Side-chain changes in a nanobody against a Lar family restriction alleviation protein

The starting design was a 118-residue nanobody (VHH) modelled against a bacterial restriction alleviation protein of the Lar family.

Target sequence: MKRELLWYKICPFCNQGRLFIFKNLDANKLYLHCEECERGYYDPSQISVENSFLTLQEDFEAVAATSADIKEYGWGELEINA

Starting nanobody: DVQLVESGGGLVQPGGSLRLSCVASGFTSDIKTMGWVRQAPGKGLEWVSEIFLGKATLYADSVKGRFAISRDNAKNTLYLQMNRLKPEDTAVYYCARGEGVDDDYDYAGQGTQVTVSS

The two are predicted to dock like this:
């Protein structure tokens, strides 16, 4: 069983979780979702408390970002891991 | 102890719909990732759908657009709405959960039979 799950880097705030790349379908934006602290970040160049949101407290639909989404949404310059 | 109990399977004609339910109990921490796998007669397990990290939905290509996964946290229940069912969807469907991102599913229920036939 195999699924593609793309992530960026270790969350610099909690230093524990990988930042997975999701697409917020309601906002039509990619964001980073920390697997451990569950903070979200819309701007991968600014991962800070001030630019974060608490994903569990927001009601939106999301999907895992695909390689096509990375390209379409302008995240192609990032070092993306699989 | 952890338990996953599936229900909602049955016999349905092609083009029909079914809604599967999975009630989770006995977990000592929040379950972040849950999903559905299925096993057709004489085949191996096939991943169907999941809610990853409690937020992102994912689907196998063979069911995308026809199946919808959802979760009711208040009831500790995972759902799979299956529409436009085809004979190839015939299988035992298992609810499953994962403890970590890199782990395969580590718990599954006993399954519920879905049969799509004229």
């Amino acid at each position: 069983m195999k699924r593609e799950l793309l992530w960026y880097k270790i969350c610099p705030f909690c230093n524990q979780g990988r930042l997975f790349i999701f697409k917020n379908l309601d906002a039509n934006k990619l964001y980073l979702h920390c697997e451990e602290c569950e903070r979200g970040y819309y701007d991968p160049s600014q991962i800070s408390v001030e630019n974060s949101f608490l994903t569990l407290q927001e009601d939106f639909e999301a999907v895992a970002a695909t390689s096509a989404d990375i390209k379409e949404y302008g995240w192609g310059e990032l070092e993306i891991n699989a | 102890d952890v338990q996953l109990v599936e229900s909602g399977g049955g016999l349905v004609q092609p083009g029909g719909s079914l809604r599967l339910s999975c009630v989770a109990s006995g977990f000592t921490s929040d379950i972040k990732t849950m999903g559905w796998v299925r096993q057709a007669p004489g085949k191996g397990l096939e991943w169907v759908s999941e809610i990853f990290l409690g937020k992102a939905t994912l689907y196998a290509d063979s069911v995308k657009g026809r199946f919808a996964i959802s979760r009711d946290n208040a009831k500790n229940t995972l759902y799979l709405q299956m529409n436009r069912l085809k004979p190839e969807d015939t299988a035992v469907y298992y609810c499953a959960r994962g403890e970590g991102v890199d782990d395969d599913y580590d718990y599954a229920g006993q399954g519920t039979q879905v049969t799509v036939s004229s």

Numbering runs sequentially along each chain and follows no antibody scheme. The binder's CDR2 lay across target strands bearing Phe20, Phe22, His33 and Ala62 to Ala64. Around that patch, binder Lys32, Glu50 and Asp102 formed salt bridges with target Glu38, Arg3 and Arg18, respectively. All structures and outcomes here came from computing and comparing predicted complexes, and none was measured. Each mutant was made from the best design so far, the current lead, and judged against it.

1. As a variant of the starting design, D102W was predicted to be a weaker binder. The framework aspartate had paired with target Arg18, whereas the tryptophan mutant could not be placed reliably. Losing the negative charge may have mattered, but there were no trustworthy new contacts to interpret.

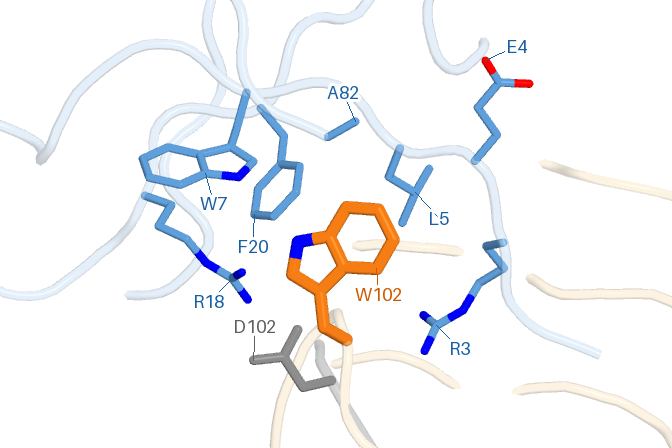
D102W near target Leu5, Arg18 and Phe20, with the old side chain in gray, the new one in orange and target residues in blue. These views use one predicted model apiece and draw its polar contacts as dashes; the text goes by what most predictions agree on, which may be fewer bonds.

2. L58F had a favorable predicted effect on binding and became the current lead. In CDR2, the leucine had rested against target Leu5 and Ala64, and phenylalanine kept those partners while also reaching Arg3. The broader ring probably covered this surface better, even though binder Lys32 lost its salt bridge to target Glu38 and binder Trp47 left target Arg3.

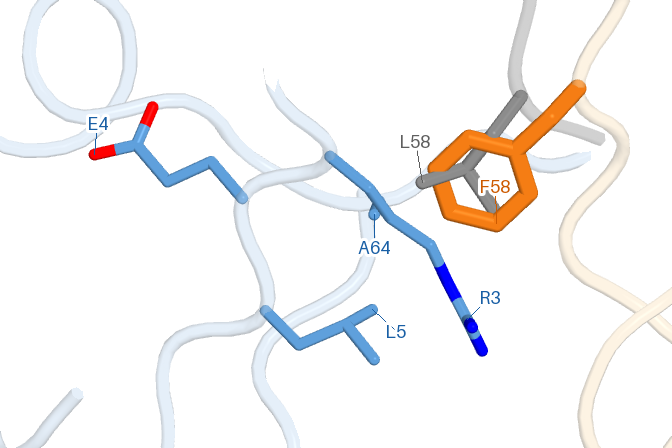
L58F beside target Arg3, Leu5 and Ala64.

3. K55S was evaluated next, and the computed call was unfavorable. This CDR2 lysine had lain along target Phe22, His33, Leu56 and Phe60 and hydrogen-bonded to the backbone of Glu58 and Phe60. Serine kept only Phe22 and was presumably too short to do the rest. Gains elsewhere, including the return of binder Lys32's salt bridge, did not compensate.

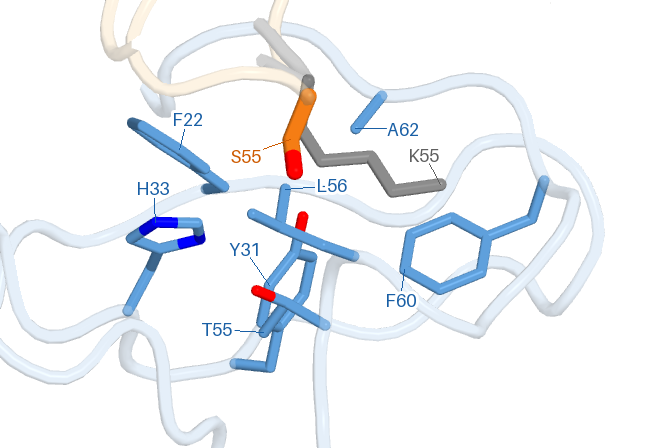
K55S among target Phe22, His33, Leu56 and Phe60.

4. From what the model said, T33E likely had no effect on binding. The CDR1 threonine had only grazed target Arg3, and glutamate formed a salt bridge with it. Meanwhile, binder Lys32 lost its hydrogen bond to the backbone of target Glu35, so gain and loss may have cancelled. The change was not kept.

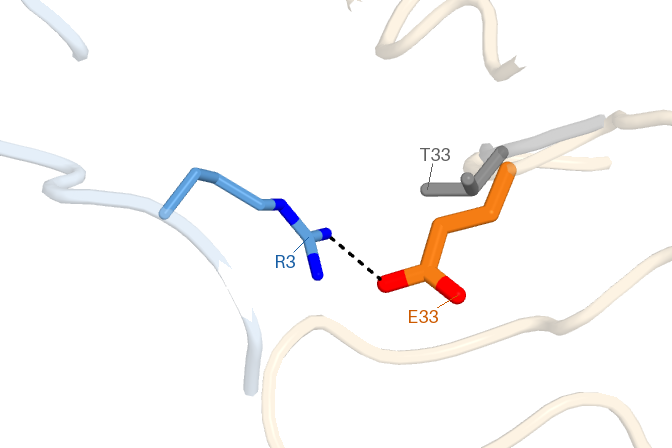
T33E next to target Arg3.

5. The V101I mutant was predicted to bind about as well as the current lead, which stayed in place. Both side chains at this framework position sat against target Leu5 and Phe20, so the extra carbon apparently found nothing useful to add.

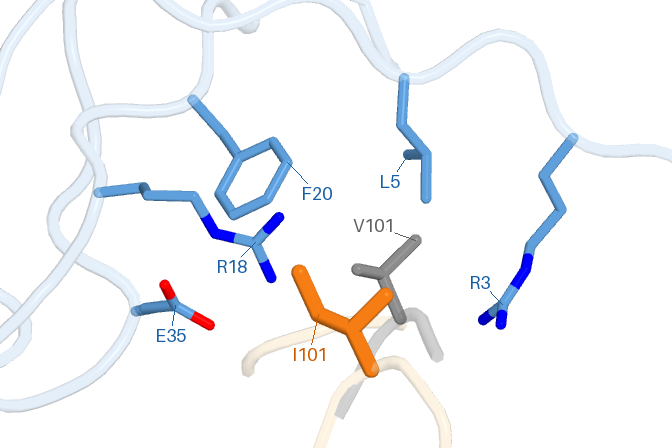
V101I facing target Leu5 and Phe20.

6. For A56K, the modelled effect on binding was strongly unfavorable. The CDR2 alanine had nestled against target Phe22, Val63 and Ala64, and no dependable arrangement emerged with lysine. A long, charged side chain was probably hard to fit into that close, nonpolar spot.

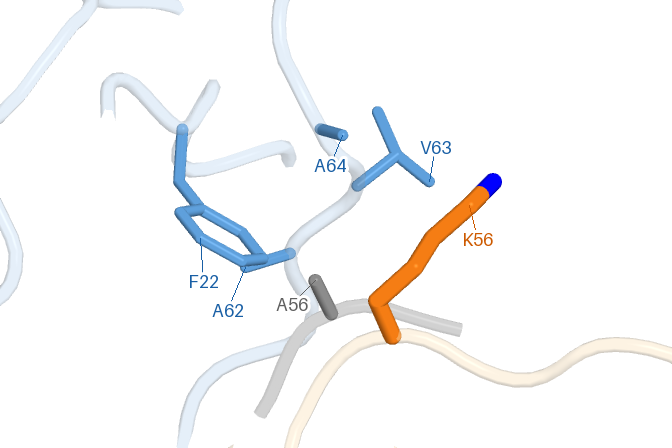
A56K with target Phe22, Val63 and Ala64.

7. When L53T was evaluated, the prediction came out much worse. Binder Leu53, in CDR2, had contacted target Phe22, His33 and Glu35. The mutant's placement was uncertain, so one can only infer that the shorter, more polar threonine was a poor substitute against those rings.

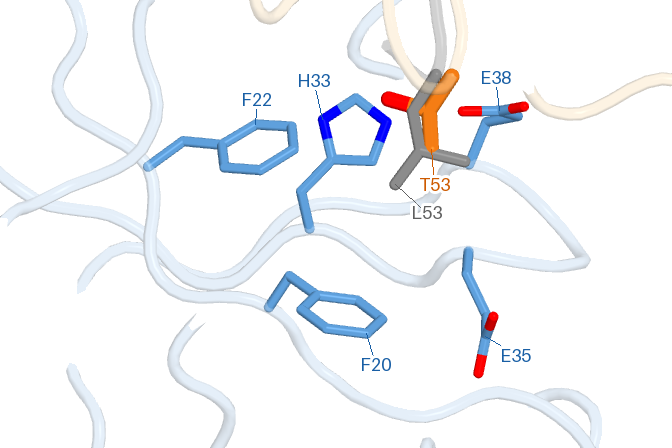
L53T near target Phe22, His33 and Glu35.

8. According to the model, G54F likely diminished binding greatly. This CDR2 glycine had just brushed target Leu56, and the mutant gave no reliable bound structure. The contacts did not explain the drop, though the loop may need glycine's flexibility or lack room for a ring.

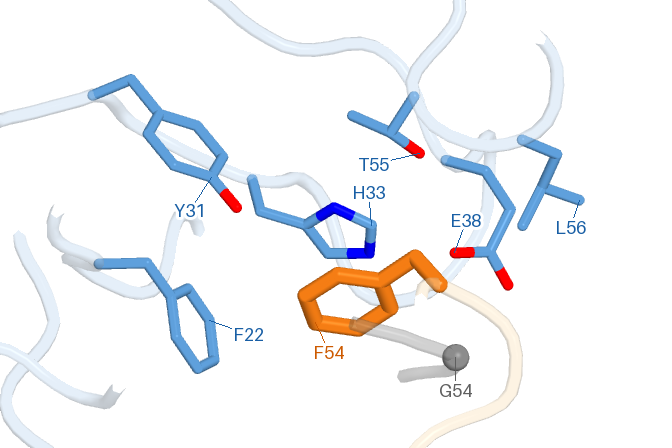
G54F alongside target Tyr31, His33 and Leu56.

9. Relative to the current lead, L53S was a far weaker binder in the prediction. Serine traded leucine's packing for a hydrogen bond to target Glu38, and binder Phe52 came off target Leu5 and Phe20 while picking up Glu35. Binder Lys32 and Lys55 also gained polar contacts, but these apparently could not replace the lost nonpolar ones.

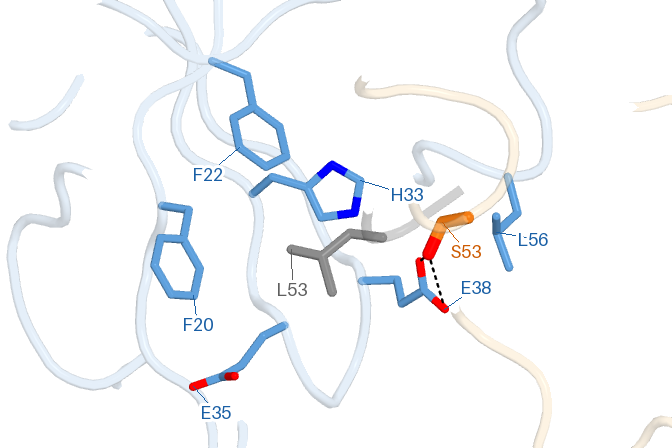
L53S with target Phe22, His33, Glu35 and Glu38.

10. The computed effect of D102R on binding was unfavorable. In the current lead, binder Asp102 had no stable target partner, and arginine only skimmed target Arg3. A broken salt bridge therefore could not account for the result, but a negative charge may suit the neighborhood of target Arg3 and Arg18 better than a neutral or positive one.

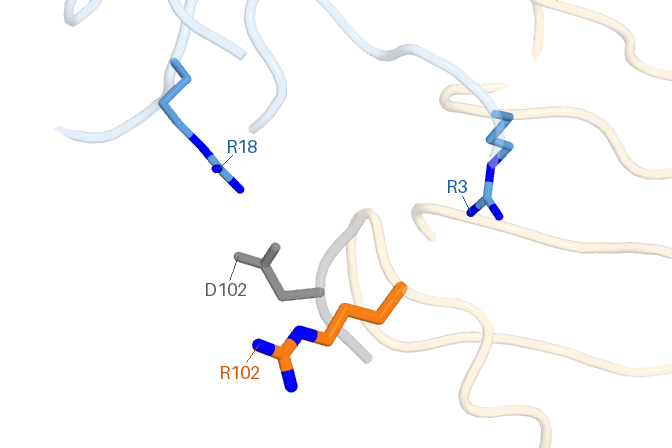
D102R near target Arg3 and Arg18.

11. F52V was assessed, and the predicted verdict was favorable, so it joined L58F in the current lead. The CDR2 phenylalanine had pressed on target Leu5, Phe20 and Phe22, while valine made only glancing contact with Phe22. Binder Val101 also lost touch with target Leu5. The contacts alone did not explain the gain, although a smaller residue may have let the loop settle more comfortably.

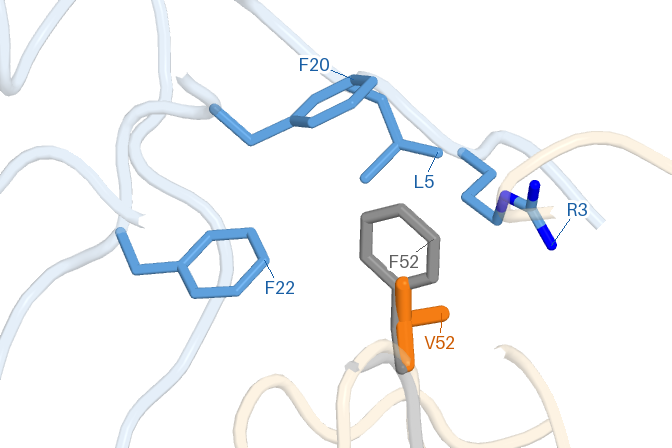
F52V opposite target Leu5, Phe20 and Phe22.

12. Going by the model, V52A likely diminished binding. Alanine, like valine, scarcely reached target Phe22, and binder Val101 regained target Leu5, so the contacts offered no clear cause. Valine's branched side chain may have supported CDR2 in a way a methyl group could not.

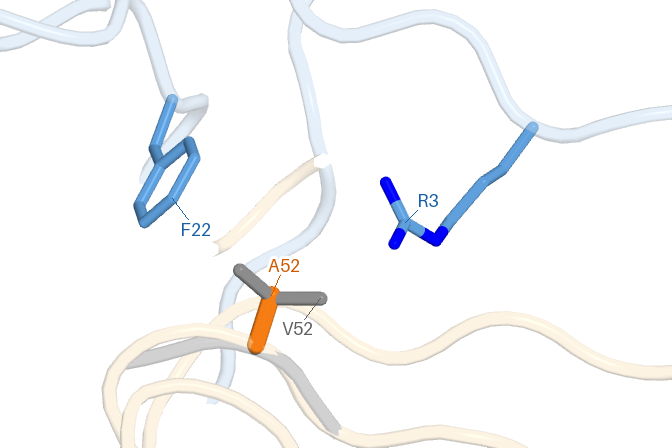
V52A with target Arg3 and Phe22.

13. As a variant of the current lead, L53N was predicted to bind far more weakly. Asparagine touched target His33 and Glu38 and hydrogen-bonded to Glu38 and the Glu35 backbone, but it lost Phe22. Binder Lys32 gained polar contacts too. As with serine, the added hydrogen bonds seemed a poor exchange for leucine's hydrophobic fit.

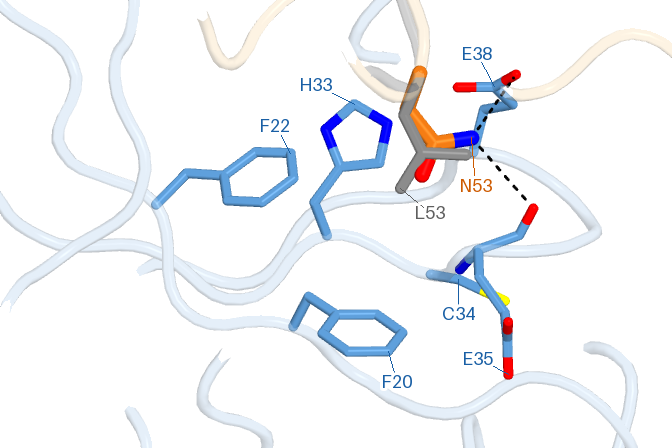
L53N among target Phe22, His33, Glu35 and Glu38.

14. T57L was roughly neutral for predicted binding and was not carried forward. This CDR2 position held target Ala62 through a hydrogen bond between backbones, which leucine preserved. That probably explains the tolerance, and binder Lys55 slipped off target Leu56 at no evident cost.

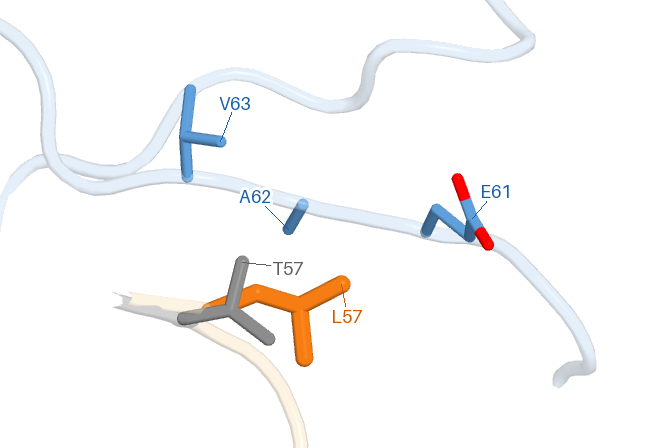
T57L beside target Glu61, Ala62 and Val63.

15. On evaluation of A56F, the computed call was strongly unfavorable. Alanine had fitted against target Phe22 and Val63, whereas the ring met Phe22, His33 and Ala62. Binder Leu53 and Lys55 both lost target Phe22, and binder Trp47 lost target Met1. Together with A56K, this suggested that bulk here crowds out useful neighbors.

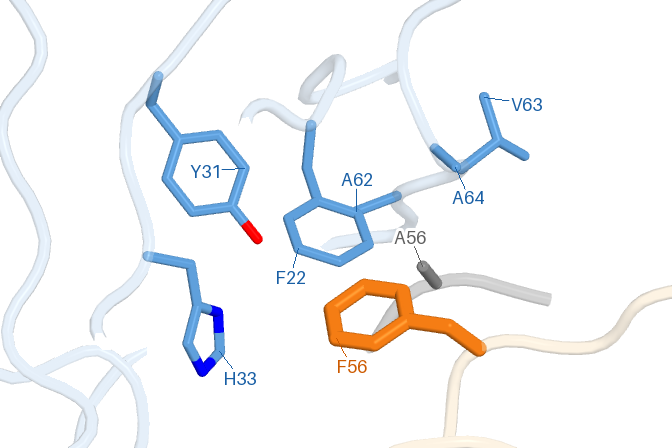
A56F near target Phe22, His33, Ala62 and Val63.

16. The model indicated that D102W, now made on the lead carrying L58F and F52V, likely diminished binding again. This time tryptophan lay against target Leu5, Arg18 and Phe20, replacing aspartate's salt bridge to Arg18. The added packing appeared to be worth less than the negative charge.

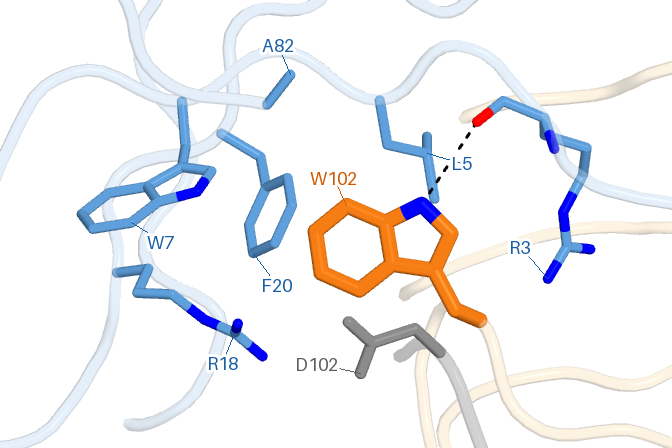
D102W with target Leu5, Trp7, Arg18 and Phe20.

17. The V52W mutant was expected to be a much weaker binder than the current lead. Tryptophan reached target Arg3 and Leu5 in place of valine's light touch on Phe22, and binder Lys32 moved its hydrogen bond from the backbone of target Glu35 to that of Glu36. The large ring may have shifted the binder's seating, consistent with phenylalanine also trailing valine.

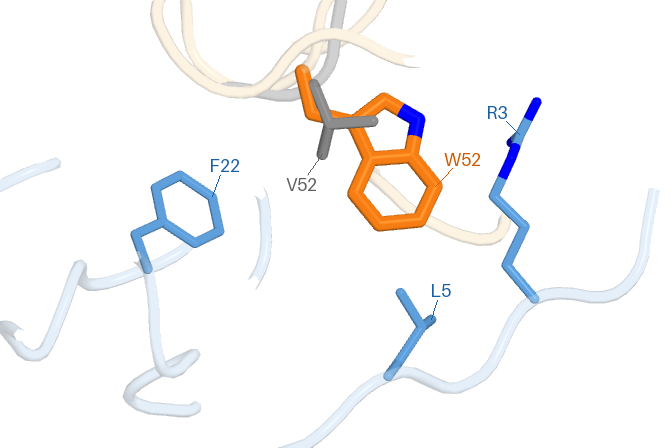
V52W facing target Arg3, Leu5 and Phe22.

18. T33I had a favorable computed effect on binding and was kept. The CDR1 threonine had no lasting target contact in this lead, while isoleucine leaned on target Arg3. The backbone of binder Asp103 gained a hydrogen bond to that arginine, although binder Phe58 let go of it. Packing against Arg3 may have been more useful here than glutamate's salt bridge, though the two were tried on different leads.

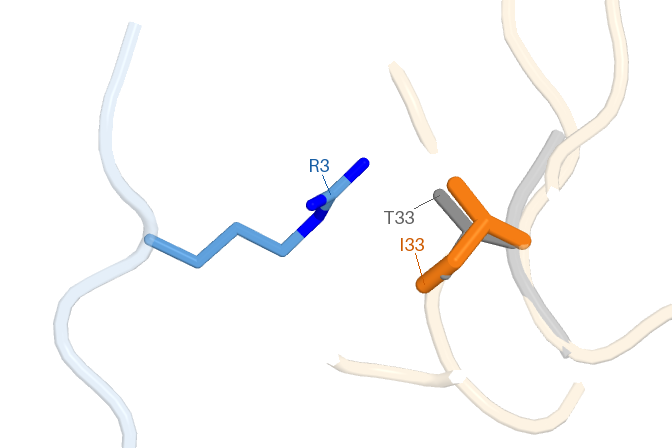
T33I next to target Arg3.

The best design overall combined T33I, F52V and L58F. It was predicted to bind far better than the start, with a confidently modelled interface.

Final nanobody: DVQLVESGGGLVQPGGSLRLSCVASGFTSDIKIMGWVRQAPGKGLEWVSEIVLGKATFYADSVKGRFAISRDNAKNTLYLQMNRLKPEDTAVYYCARGEGVDDDYDYAGQGTQVTVSS

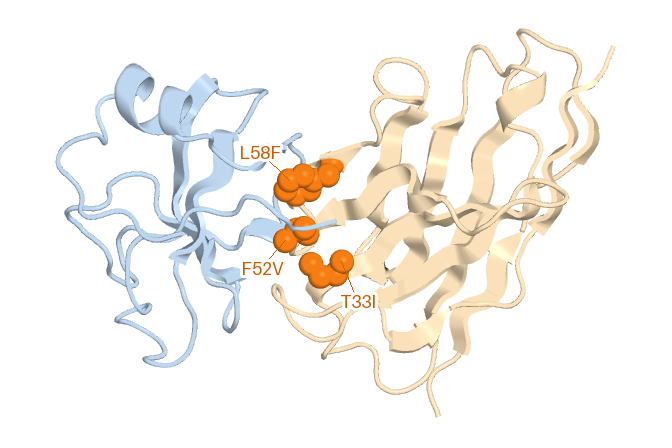
The whole final complex, with the target in pale blue, the binder in pale orange and the side chains changed by T33I, F52V and L58F as orange spheres.

For this target, the predictions favored a close fit of CDR2 around target Phe22 and His33. On the binder, that meant a hydrophobic Leu53, a small Gly54 and Ala56, and a long Lys55 able to reach the backbone of the target's loop. Binder position 52 did best with a medium-sized valine and position 58 with an aromatic ring, while position 57 worked through its backbone and accepted either threonine or leucine.

Around that core, the preferred design set binder Ile33, Glu50 and the backbones of Val101 and Asp103 against target Arg3, binder Lys32 against the backbone of target Glu35, and an acidic binder Asp102 against target Arg18. The predictions argued against polar residues at binder position 53, bulk at 52, 54 or 56, trimming 52 to alanine or 55 to serine, and giving up the negative charge at 102, even where the substitute made new contacts of its own.